Client: A phenylalanine on a helix stands out in this site on Late endosomal/lysosomal adaptor and MAPK and MTOR activator 5, from Phlebotominae. The target sequence is: MDSNLETFCREILETPNTEGCLLANGQGLCIEAKGKVASPESSGILVALSEQAAKLEPNSNPPTVVLDYKDLTCFIQKHDSHTTAVYRRKK

My starting nanobody, numbered sequentially rather than by an antibody scheme, is: QLQLVESGGGLVQAGGSMRLSCAASGSISLYRLGWHRQAPGKQRELVAAIVDSSTYYDDSVKGRFTISRDNTKNTVYLQMNSLKVEDTAVYYCARSPPVLPEVAYWGQGTQVTVSS

The two are predicted to dock like this:
Amino acid sequence: MDSNLETFCREILETPNTEGCLLANGQGLCIEAKGKVASPESSGILVALSEQAAKLEPNSNPPTVVLDYKDLTCFIQKHDSHTTAVYRRKK
Amino acid sequence: QLQLVESGGGLVQAGGSMRLSCAASGSISLYRLGWHRQAPGKQRELVAAIVDSSTYYDDSVKGRFTISRDNTKNTVYLQMNSLKVEDTAVYYCARSPPVLPEVAYWGQGTQVTVSS
Repeated sequence: MDSNLETFCREILETPNTEGCLLANGQGLCIEAKGKVASPESSGILVALSEQAAKLEPNSNPPTVVLDYKDLTCFIQKHDSHTTAVYRRKK
Repeated sequence: QLQLVESGGGLVQAGGSMRLSCAASGSISLYRLGWHRQAPGKQRELVAAIVDSSTYYDDSVKGRFTISRDNTKNTVYLQMNSLKVEDTAVYYCARSPPVLPEVAYWGQGTQVTVSS
């Protein structure tokens, strides 16, 4: 009955130019990683980045952290109980 | 294929209230849910959105409209109070990935008509 968690990254990868998706819990544990660029070993770092970024404006909604590489962009956002990272191919 | 079905629209007198519902055929948790509207001759515009506990409202509806959701029923709501004739539009439910700007799924729309 938790098929939502098992299908979340699959649905995200159907978005155009999306190369990877990682879902982590609030403790940094990787729940799901799909796509070659989304390494489960990155989950702790991704969660830490999103948590630190949220502290910059603690009274605002958590920000989207964007890591802008040469051929790839990583979007990271903290939610109440999870952190999501999405990797998109630059055009 | 995820389906979104809006309900609750209709005719209402100015100053009145109306509640729209959007039932999803799949999970809405972890996703950004939104209500958009399109008035005749105008482009579709975002009215309200919700991700987790965070909400957004267009300035034209702030204080009058409230977005909410029930993840156990896979349903998102728009409570519309103090309705104005200018709120007349087709209202569409949308579900989007949380970190991406694109809407992934649209509902069919429900008409809201506010008479003076």

Consultant: That is target Phe8. Every structure and binding outcome here is computed, not measured. The binder's Leu30, Tyr31 and Pro98 surround that ring, while its Tyr31 and Arg95 engage target Glu11. CDR2 meets the target loops at Asn61, His79 and Asp80, and CDR3 reaches the strands bearing Phe75, Val86 and Arg88.

Client: Would S29H+S54T+R95H be preferred over this starting baseline?

Consultant: No, the baseline is predicted to bind better. Binder Ser29 has no steady contact, but Ser54 hydrogen-bonds to target Asn61 and Arg95 forms a salt bridge with target Glu11. A shorter, mostly neutral histidine probably cannot keep that bridge, though there is no reliable model of this complex to check.

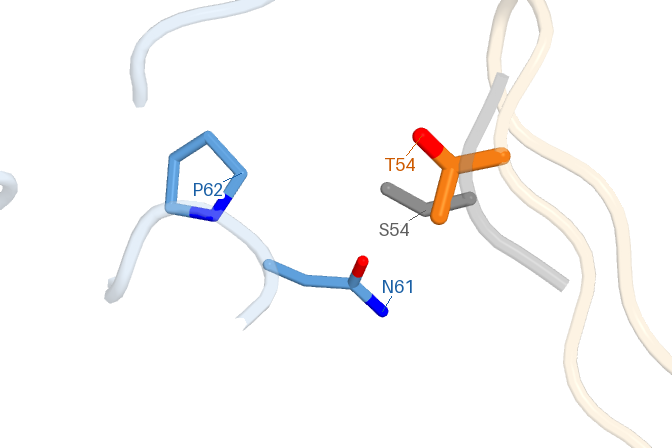
S54T is shown near target Asn61 and Pro62, with the old side chain gray, the new one orange and target residues blue. In every panel, a dashed line is a polar contact in that particular model; the discussion ignores those that don't recur across predictions.

Client: Is Y31F+P101G+E102D an improvement over the baseline?

Consultant: No, it's a predicted step backward. Binder Tyr31 loses the hydroxyl that bonds to target Glu11, and shortening Glu102 may strain its salt bridge with target Arg88. Binder Pro101 only grazes that arginine, but glycine could loosen CDR3. The mutant's placement is uncertain, so these explanations are inferences.

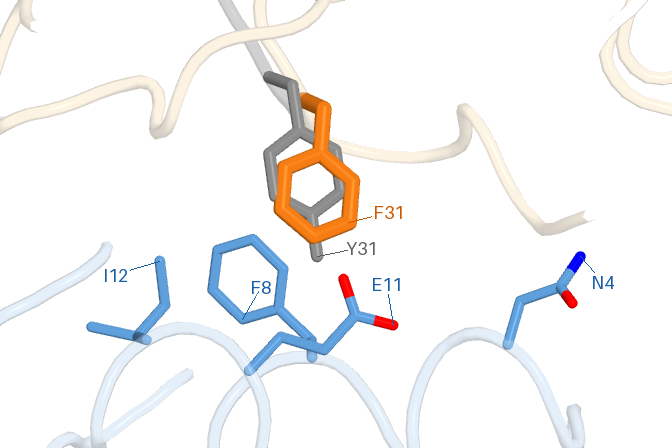
Y31F is shown with target Phe8, Glu11 and Ile12.

Client: If S29Q+S54R+V99F went into the binder, would the complex be more or less stable?

Consultant: Far more stable, by prediction, and this becomes the baseline. In CDR1, Gln29 now reaches target Leu5. In CDR2, Arg54 trades serine's hydrogen bond for a salt bridge with target Asp80 and lies along Asn61 and Pro62. In CDR3, Phe99 keeps valine's contacts with target Phe75 and Val86, leaves Gln77 and adds Ile12 and Arg88, although its binder neighbours lose some packing. Charge pairing and fuller hydrophobic coverage may both contribute.

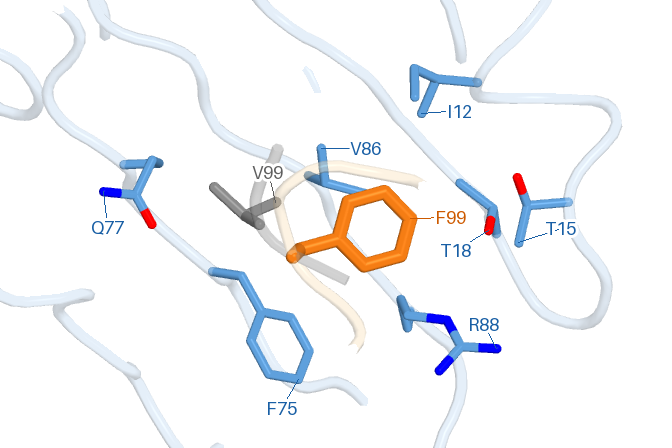
V99F is shown among target Ile12, Phe75, Val86 and Arg88.

Client: Does Y31K+F99L+L100N compromise binding relative to the new baseline?

Consultant: Yes, predicted binding suffers badly. The mutant removes the binder rings lying against target Phe8 and Phe75, and makes Leu100, which rests on target Arg88, polar. No dependable pose emerges, but lost hydrophobic surface is a plausible cause.

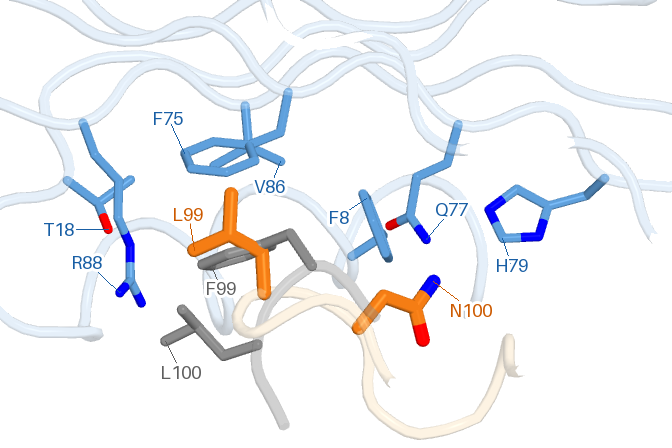
F99L+L100N is shown with target Phe75, Val86 and Arg88.

Client: I'm tempted to drop Q29G+R95D+F99W. Would I miss a better binder?

Consultant: No, drop it; predicted binding declines steeply. Binder Asp95 would put a negative charge where arginine pairs with target Glu11, glycine has no side chain for target Leu5, and tryptophan may crowd the space Phe99 fills. Without a trustworthy pose, each is only a suspect.

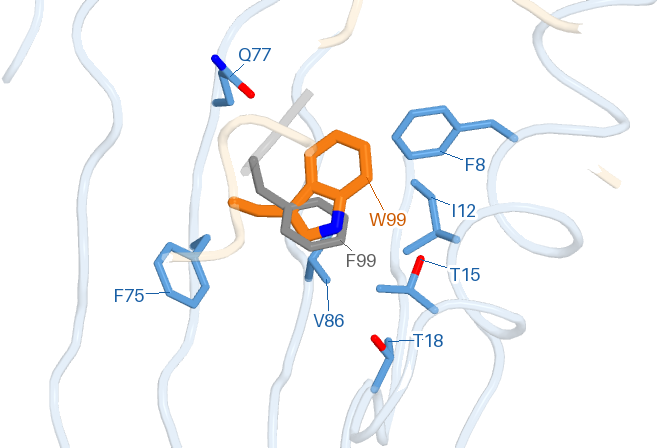
F99W is shown with target Ile12, Phe75 and Val86.

Client: Would Q29G+R32I+R54S be preferred for engaging the target?

Consultant: No, the baseline is expected to bind better. Binder Gly29 only brushes target Leu5, and Ser54 regains the hydrogen bond to target Asn61 but gives up the Asp80 bridge. Binder position 32 makes no steady contact either way, so the shortened side chains at 29 and 54 seem the likelier causes.

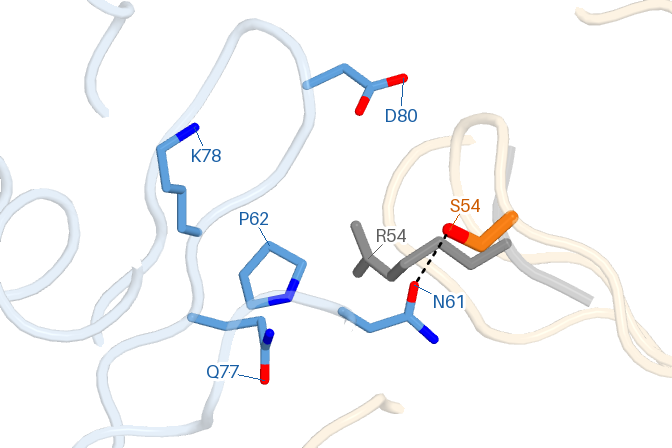
R54S is shown with target Asn61, Pro62 and Asp80.

Client: Is S27N+Q29T+L30Y an improvement?

Consultant: No, it's a large step backward in the predictions. Binder Tyr30 gains a hydrogen bond to target His82, but Asn27 loses serine's bonds to target Asn4, and neither Thr29 nor Tyr30 holds target Leu5. CDR1 apparently gives up its grip on the start of the helix.

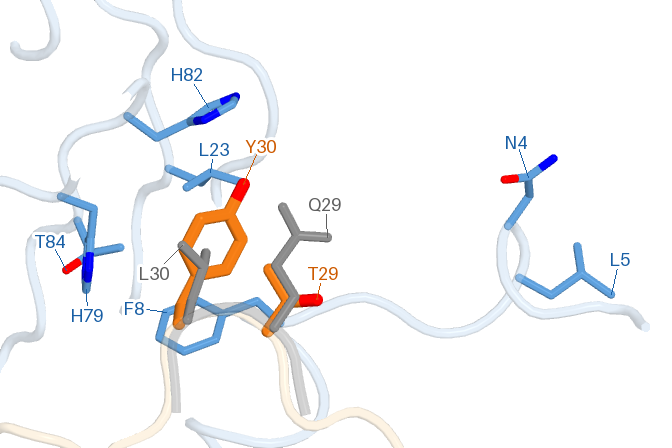
L30Y+Q29T is shown with target Leu5, Phe8, His79 and His82.

Client: With D52Q+P97M+F99M, would the complex be more or less stable?

Consultant: Less stable, as modelled. Binder Gln52 relieves the like-charge pairing with target Asp80 but loses a hydrogen bond to His79. Both methionines touch more of the target, including Phe8, yet CDR1 loses packing against target Asn4, Leu5 and His79. Broader contact from flexible side chains may not repay those losses.

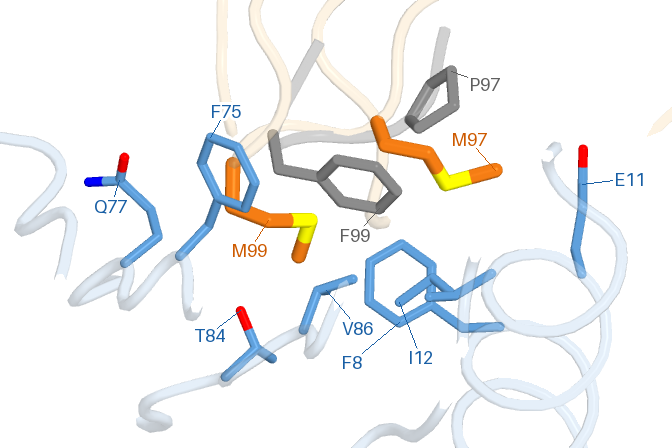
F99M+P97M is shown with target Phe8, Ile12, Phe75 and Val86.

Client: Does Q29Y+R54L+F99K compromise binding?

Consultant: Yes, severely, according to the prediction. Binder Tyr29 keeps target Leu5 and adds a bond to His82, but Leu54 cannot pair with target Asp80. Binder Lys99 leaves the hydrophobic patch for target Thr64, plausibly because burying a charge there is costly.

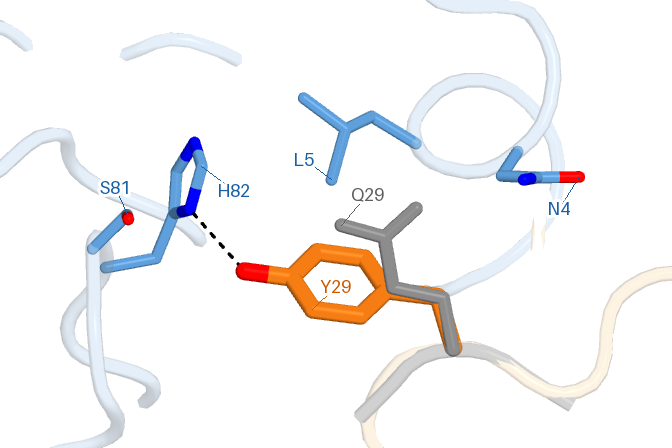
Q29Y is shown with target Leu5 and His82.

Client: Would dropping Y31F+D52K+P98N mean missing a better binder?

Consultant: No, drop it; computed binding is far weaker. Lysine looks complementary to target Asp80, but it replaces binder Asp52, which bonds to that residue's backbone and to target His79. Binder Tyr31's hydroxyl also goes, as does the rigidity of Pro98, a marginal contact. The complex is too uncertain to apportion blame.

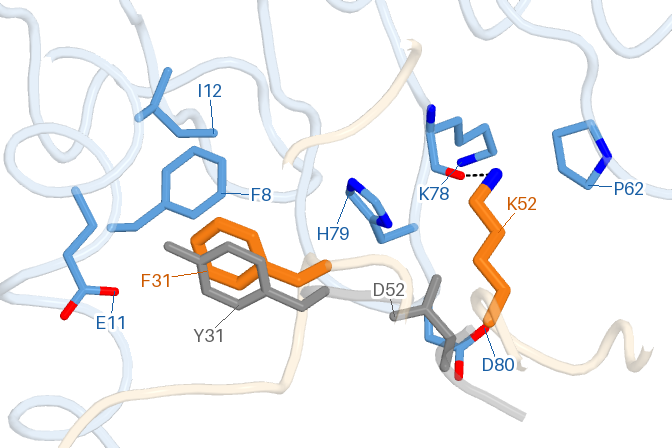
D52K+Y31F is shown with target Phe8, Glu11, His79 and Asp80.

Client: Would Y31K+R54L+P98I be preferred over the baseline?

Consultant: No, the baseline is predicted to bind far better, and the mutant has no convincing placement. Binder Lys31 might pair with target Glu11, but lacks the ring that covers Phe8 and Ile12. Binder Leu54 forfeits the charge facing target Asp80, and replacing the lightly engaged Pro98 could reshape CDR3.

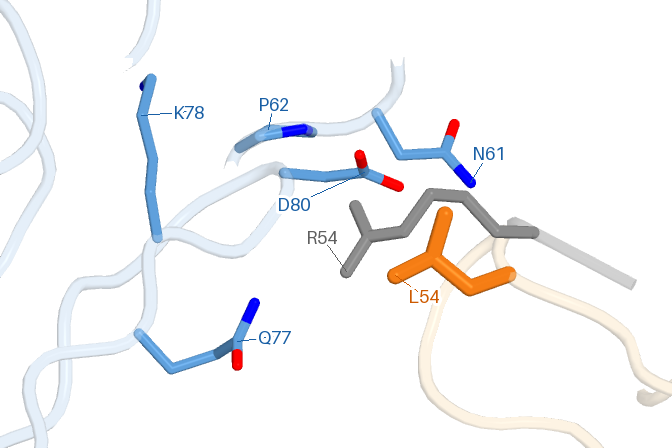
R54L is shown with target Asn61, Pro62 and Asp80.

Client: Is Q29G+V51S+A104R an improvement for binding?

Consultant: No, it's a big predicted setback. Binder Arg104 gains a salt bridge with target Glu14, where alanine has no steady partner. However, Gly29 loses target Leu5, Ser51 loses a faint touch on target His79, and framework Asn71 releases target Asn4. A new peripheral bridge seemingly cannot offset that loosening.

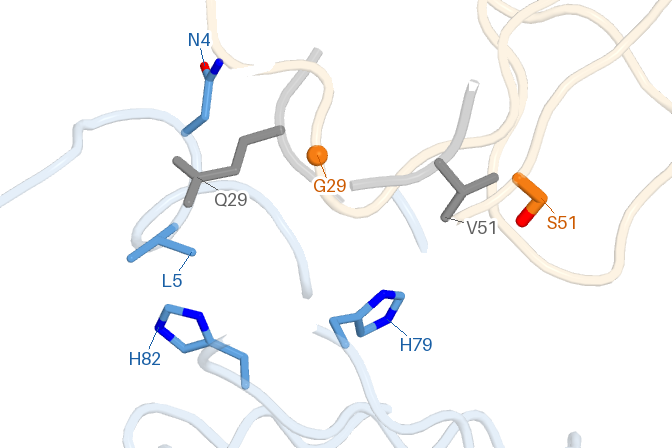
Q29G+V51S is shown with target Asn4, Leu5 and His79.

Client: Would S27T+D52S+S53T make the complex more or less stable?

Consultant: Much less stable, by prediction. Binder Thr27 still touches target Asn4 but no longer hydrogen-bonds to it. Binder positions 52 and 53 lose their bonds to target His79 and Asp80, with Thr53 turning to target Asn61. These polar contacts seem to need precise geometry, so even modest substitutions can be expensive.

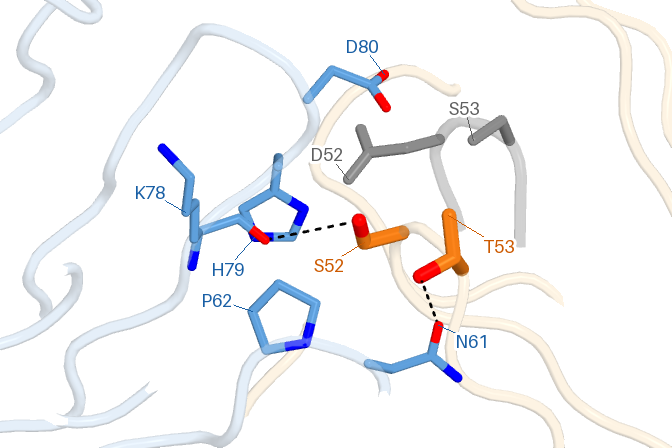
D52S+S53T is shown with target Asn61, His79 and Asp80.

Client: Does L33F+R54T compromise binding?

Consultant: Yes, it's expected to. Binder Thr54 still touches target Asn61 but loses Pro62 and the Asp80 bridge. Binder position 33 has no steady contact before or after, which points toward the missing arginine, though Phe33 could disturb the nanobody internally.

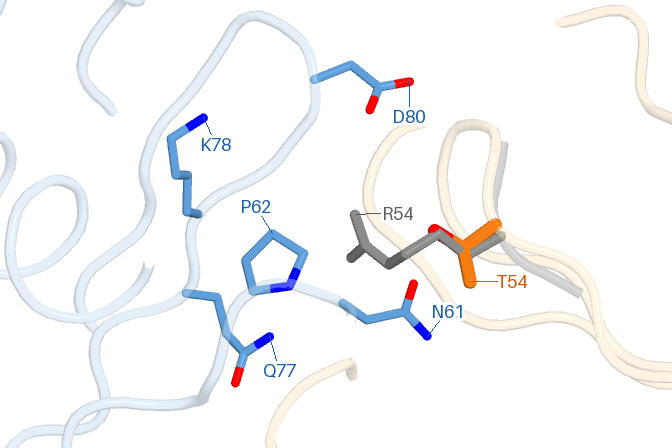
R54T is shown with target Asn61, Pro62 and Asp80.

Client: I'm tempted to drop R32W+P97Q+V103N. Would I miss a better binder?

Consultant: Yes, keep it; it's predicted to bind better and becomes the baseline. Binder Asn103 hydrogen-bonds to target Thr15, which valine's side chain cannot do. Binder Gln97 keeps proline's contact with target Ile12, and Trp32, like the arginine, has no steady partner here. Binder Leu100 also gains target Ile12 and Val86, and Glu102 gains target Pro16, suggesting that CDR3 as a whole sits more snugly.

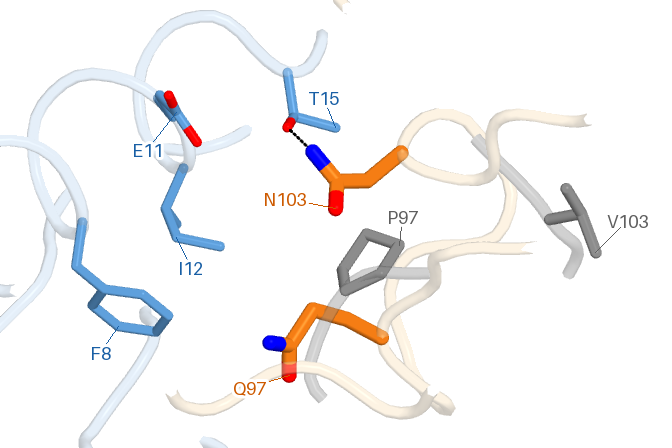
P97Q+V103N is shown with target Ile12 and Thr15.

Client: Would R54S+F99A+E102D be preferred over that baseline?

Consultant: No, the baseline wins by a wide predicted margin. Serine cannot reproduce binder Arg54's bridge to target Asp80, alanine removes the ring now resting on target Thr64 and Phe75, and aspartate may fall short of target Arg88. That reasoning relies on the old contacts, since the mutant's pose is unresolved.

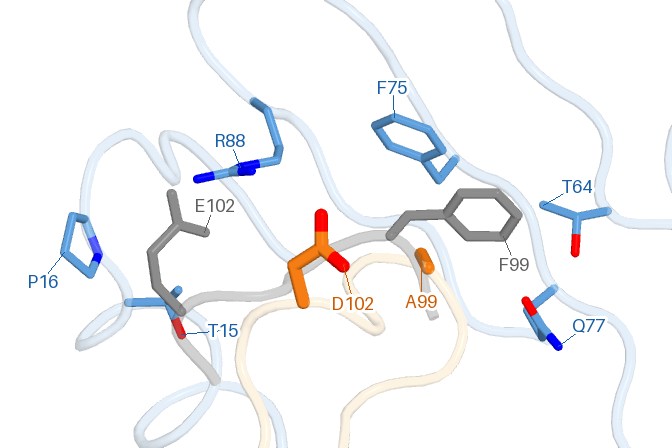
F99A+E102D, laid onto the earlier design's pose, is shown with target Thr64, Phe75 and Arg88.

Client: Is Y56D+Q97I an improvement over the baseline?

Consultant: Yes, a predicted improvement, and both mutations carry forward. Binder position 97 shifts from target Ile12 to Phe8, where a branched hydrocarbon should suit the aromatic ring. Binder position 56 makes no steady contact either way, so contacts cannot explain any part it plays. The gain comes despite binder Arg54 losing a bond to the backbone of target Lys78, and Glu102 leaving target Pro16.

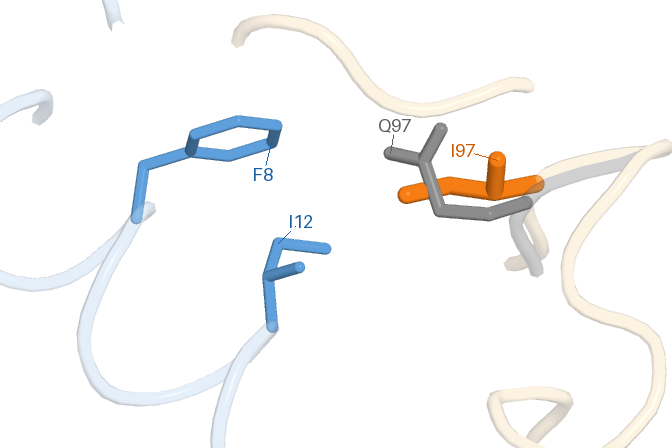
Q97I is shown with target Phe8 and Ile12.

Client: If Y31F+I97L+N103H went in, would the complex be more or less stable?

Consultant: Less stable, as computed. Binder Phe31 keeps target Phe8 but loses the Glu11 hydrogen bond. Binder Leu97 slips from target Phe8 to Ile12, and His103 rests against target Thr15 and Pro16 without asparagine's bond. Packing alone apparently doesn't replace those polar links.

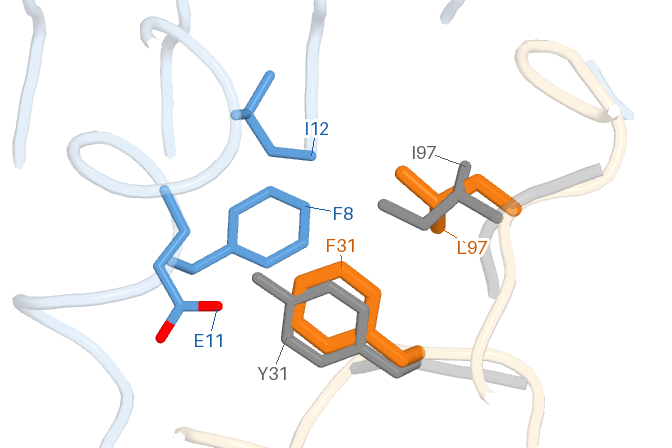
Y31F+I97L is shown with target Phe8, Glu11 and Ile12.

Client: Does Q29S+I97P+N103V compromise binding?

Consultant: Yes, restoring these starting residues weakens predicted binding. Binder Ser29 touches target Asn4 instead of Leu5, Pro97 meets target Ile12 instead of Phe8, and Val103 only skims target Thr15. Binder Glu102 also loses its bridge to target Arg88, so the effect seems to spread along CDR3.

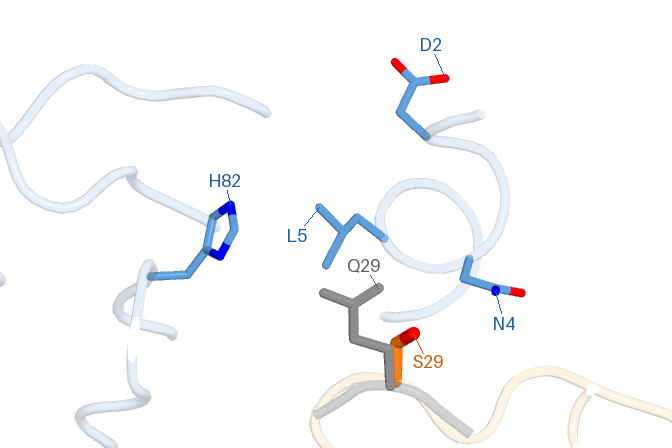
Q29S is shown with target Asn4 and Leu5.

Client: Which design is best overall?

Consultant: The one carrying S29Q+R32W+S54R+Y56D+P97I+V99F+V103N, which has a confidently modelled interface and is predicted to bind far better than the start. Its sequence is: QLQLVESGGGLVQAGGSMRLSCAASGSIQLYWLGWHRQAPGKQRELVAAIVDSRTDYDDSVKGRFTISRDNTKNTVYLQMNSLKVEDTAVYYCARSIPFLPENAYWGQGTQVTVSS

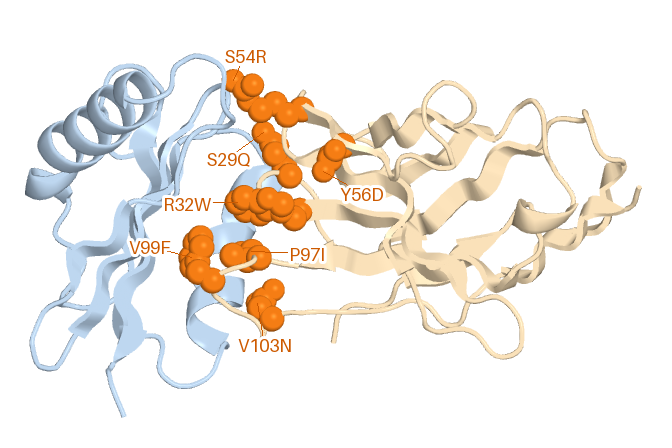
The whole final complex is shown with the target pale blue, the binder pale orange and side chains that differ from the start as orange spheres.

Client: So what does this target want from a binder?

Consultant: The predictions favor hydrophobic coverage bordered by well-placed polar contacts. On the helix, binder Leu30, Tyr31 and Ile97 enclose target Phe8, while Gln29 reaches target Leu5. A small serine at binder position 27 bonds to target Asn4, and the Tyr31 hydroxyl and positive Arg95 hold target Glu11.

On the strands, they favor an aromatic Phe99 and aliphatic Leu100 in the binder, covering target Phe75 and Val86. Alongside, binder Glu102 pairs with target Arg88, and Asn103 bonds to target Thr15 in a loop.

At target His79 and Asp80, binder Asp52 and Ser53 supply hydrogen bonds, and in the final model Trp32 leans on target Gln77 and His79. Binder Arg54 is favored too, though it ends up against target Asn61 and Pro62 without the salt bridge, so its length may matter as well as its charge.

Because the mutations come in groups, these preferences are inferences. The predictions argue against shrinking or charging binder position 99, shortening 29 or 54, removing the partners of target Glu11, or trading established hydrogen bonds for extra contact elsewhere.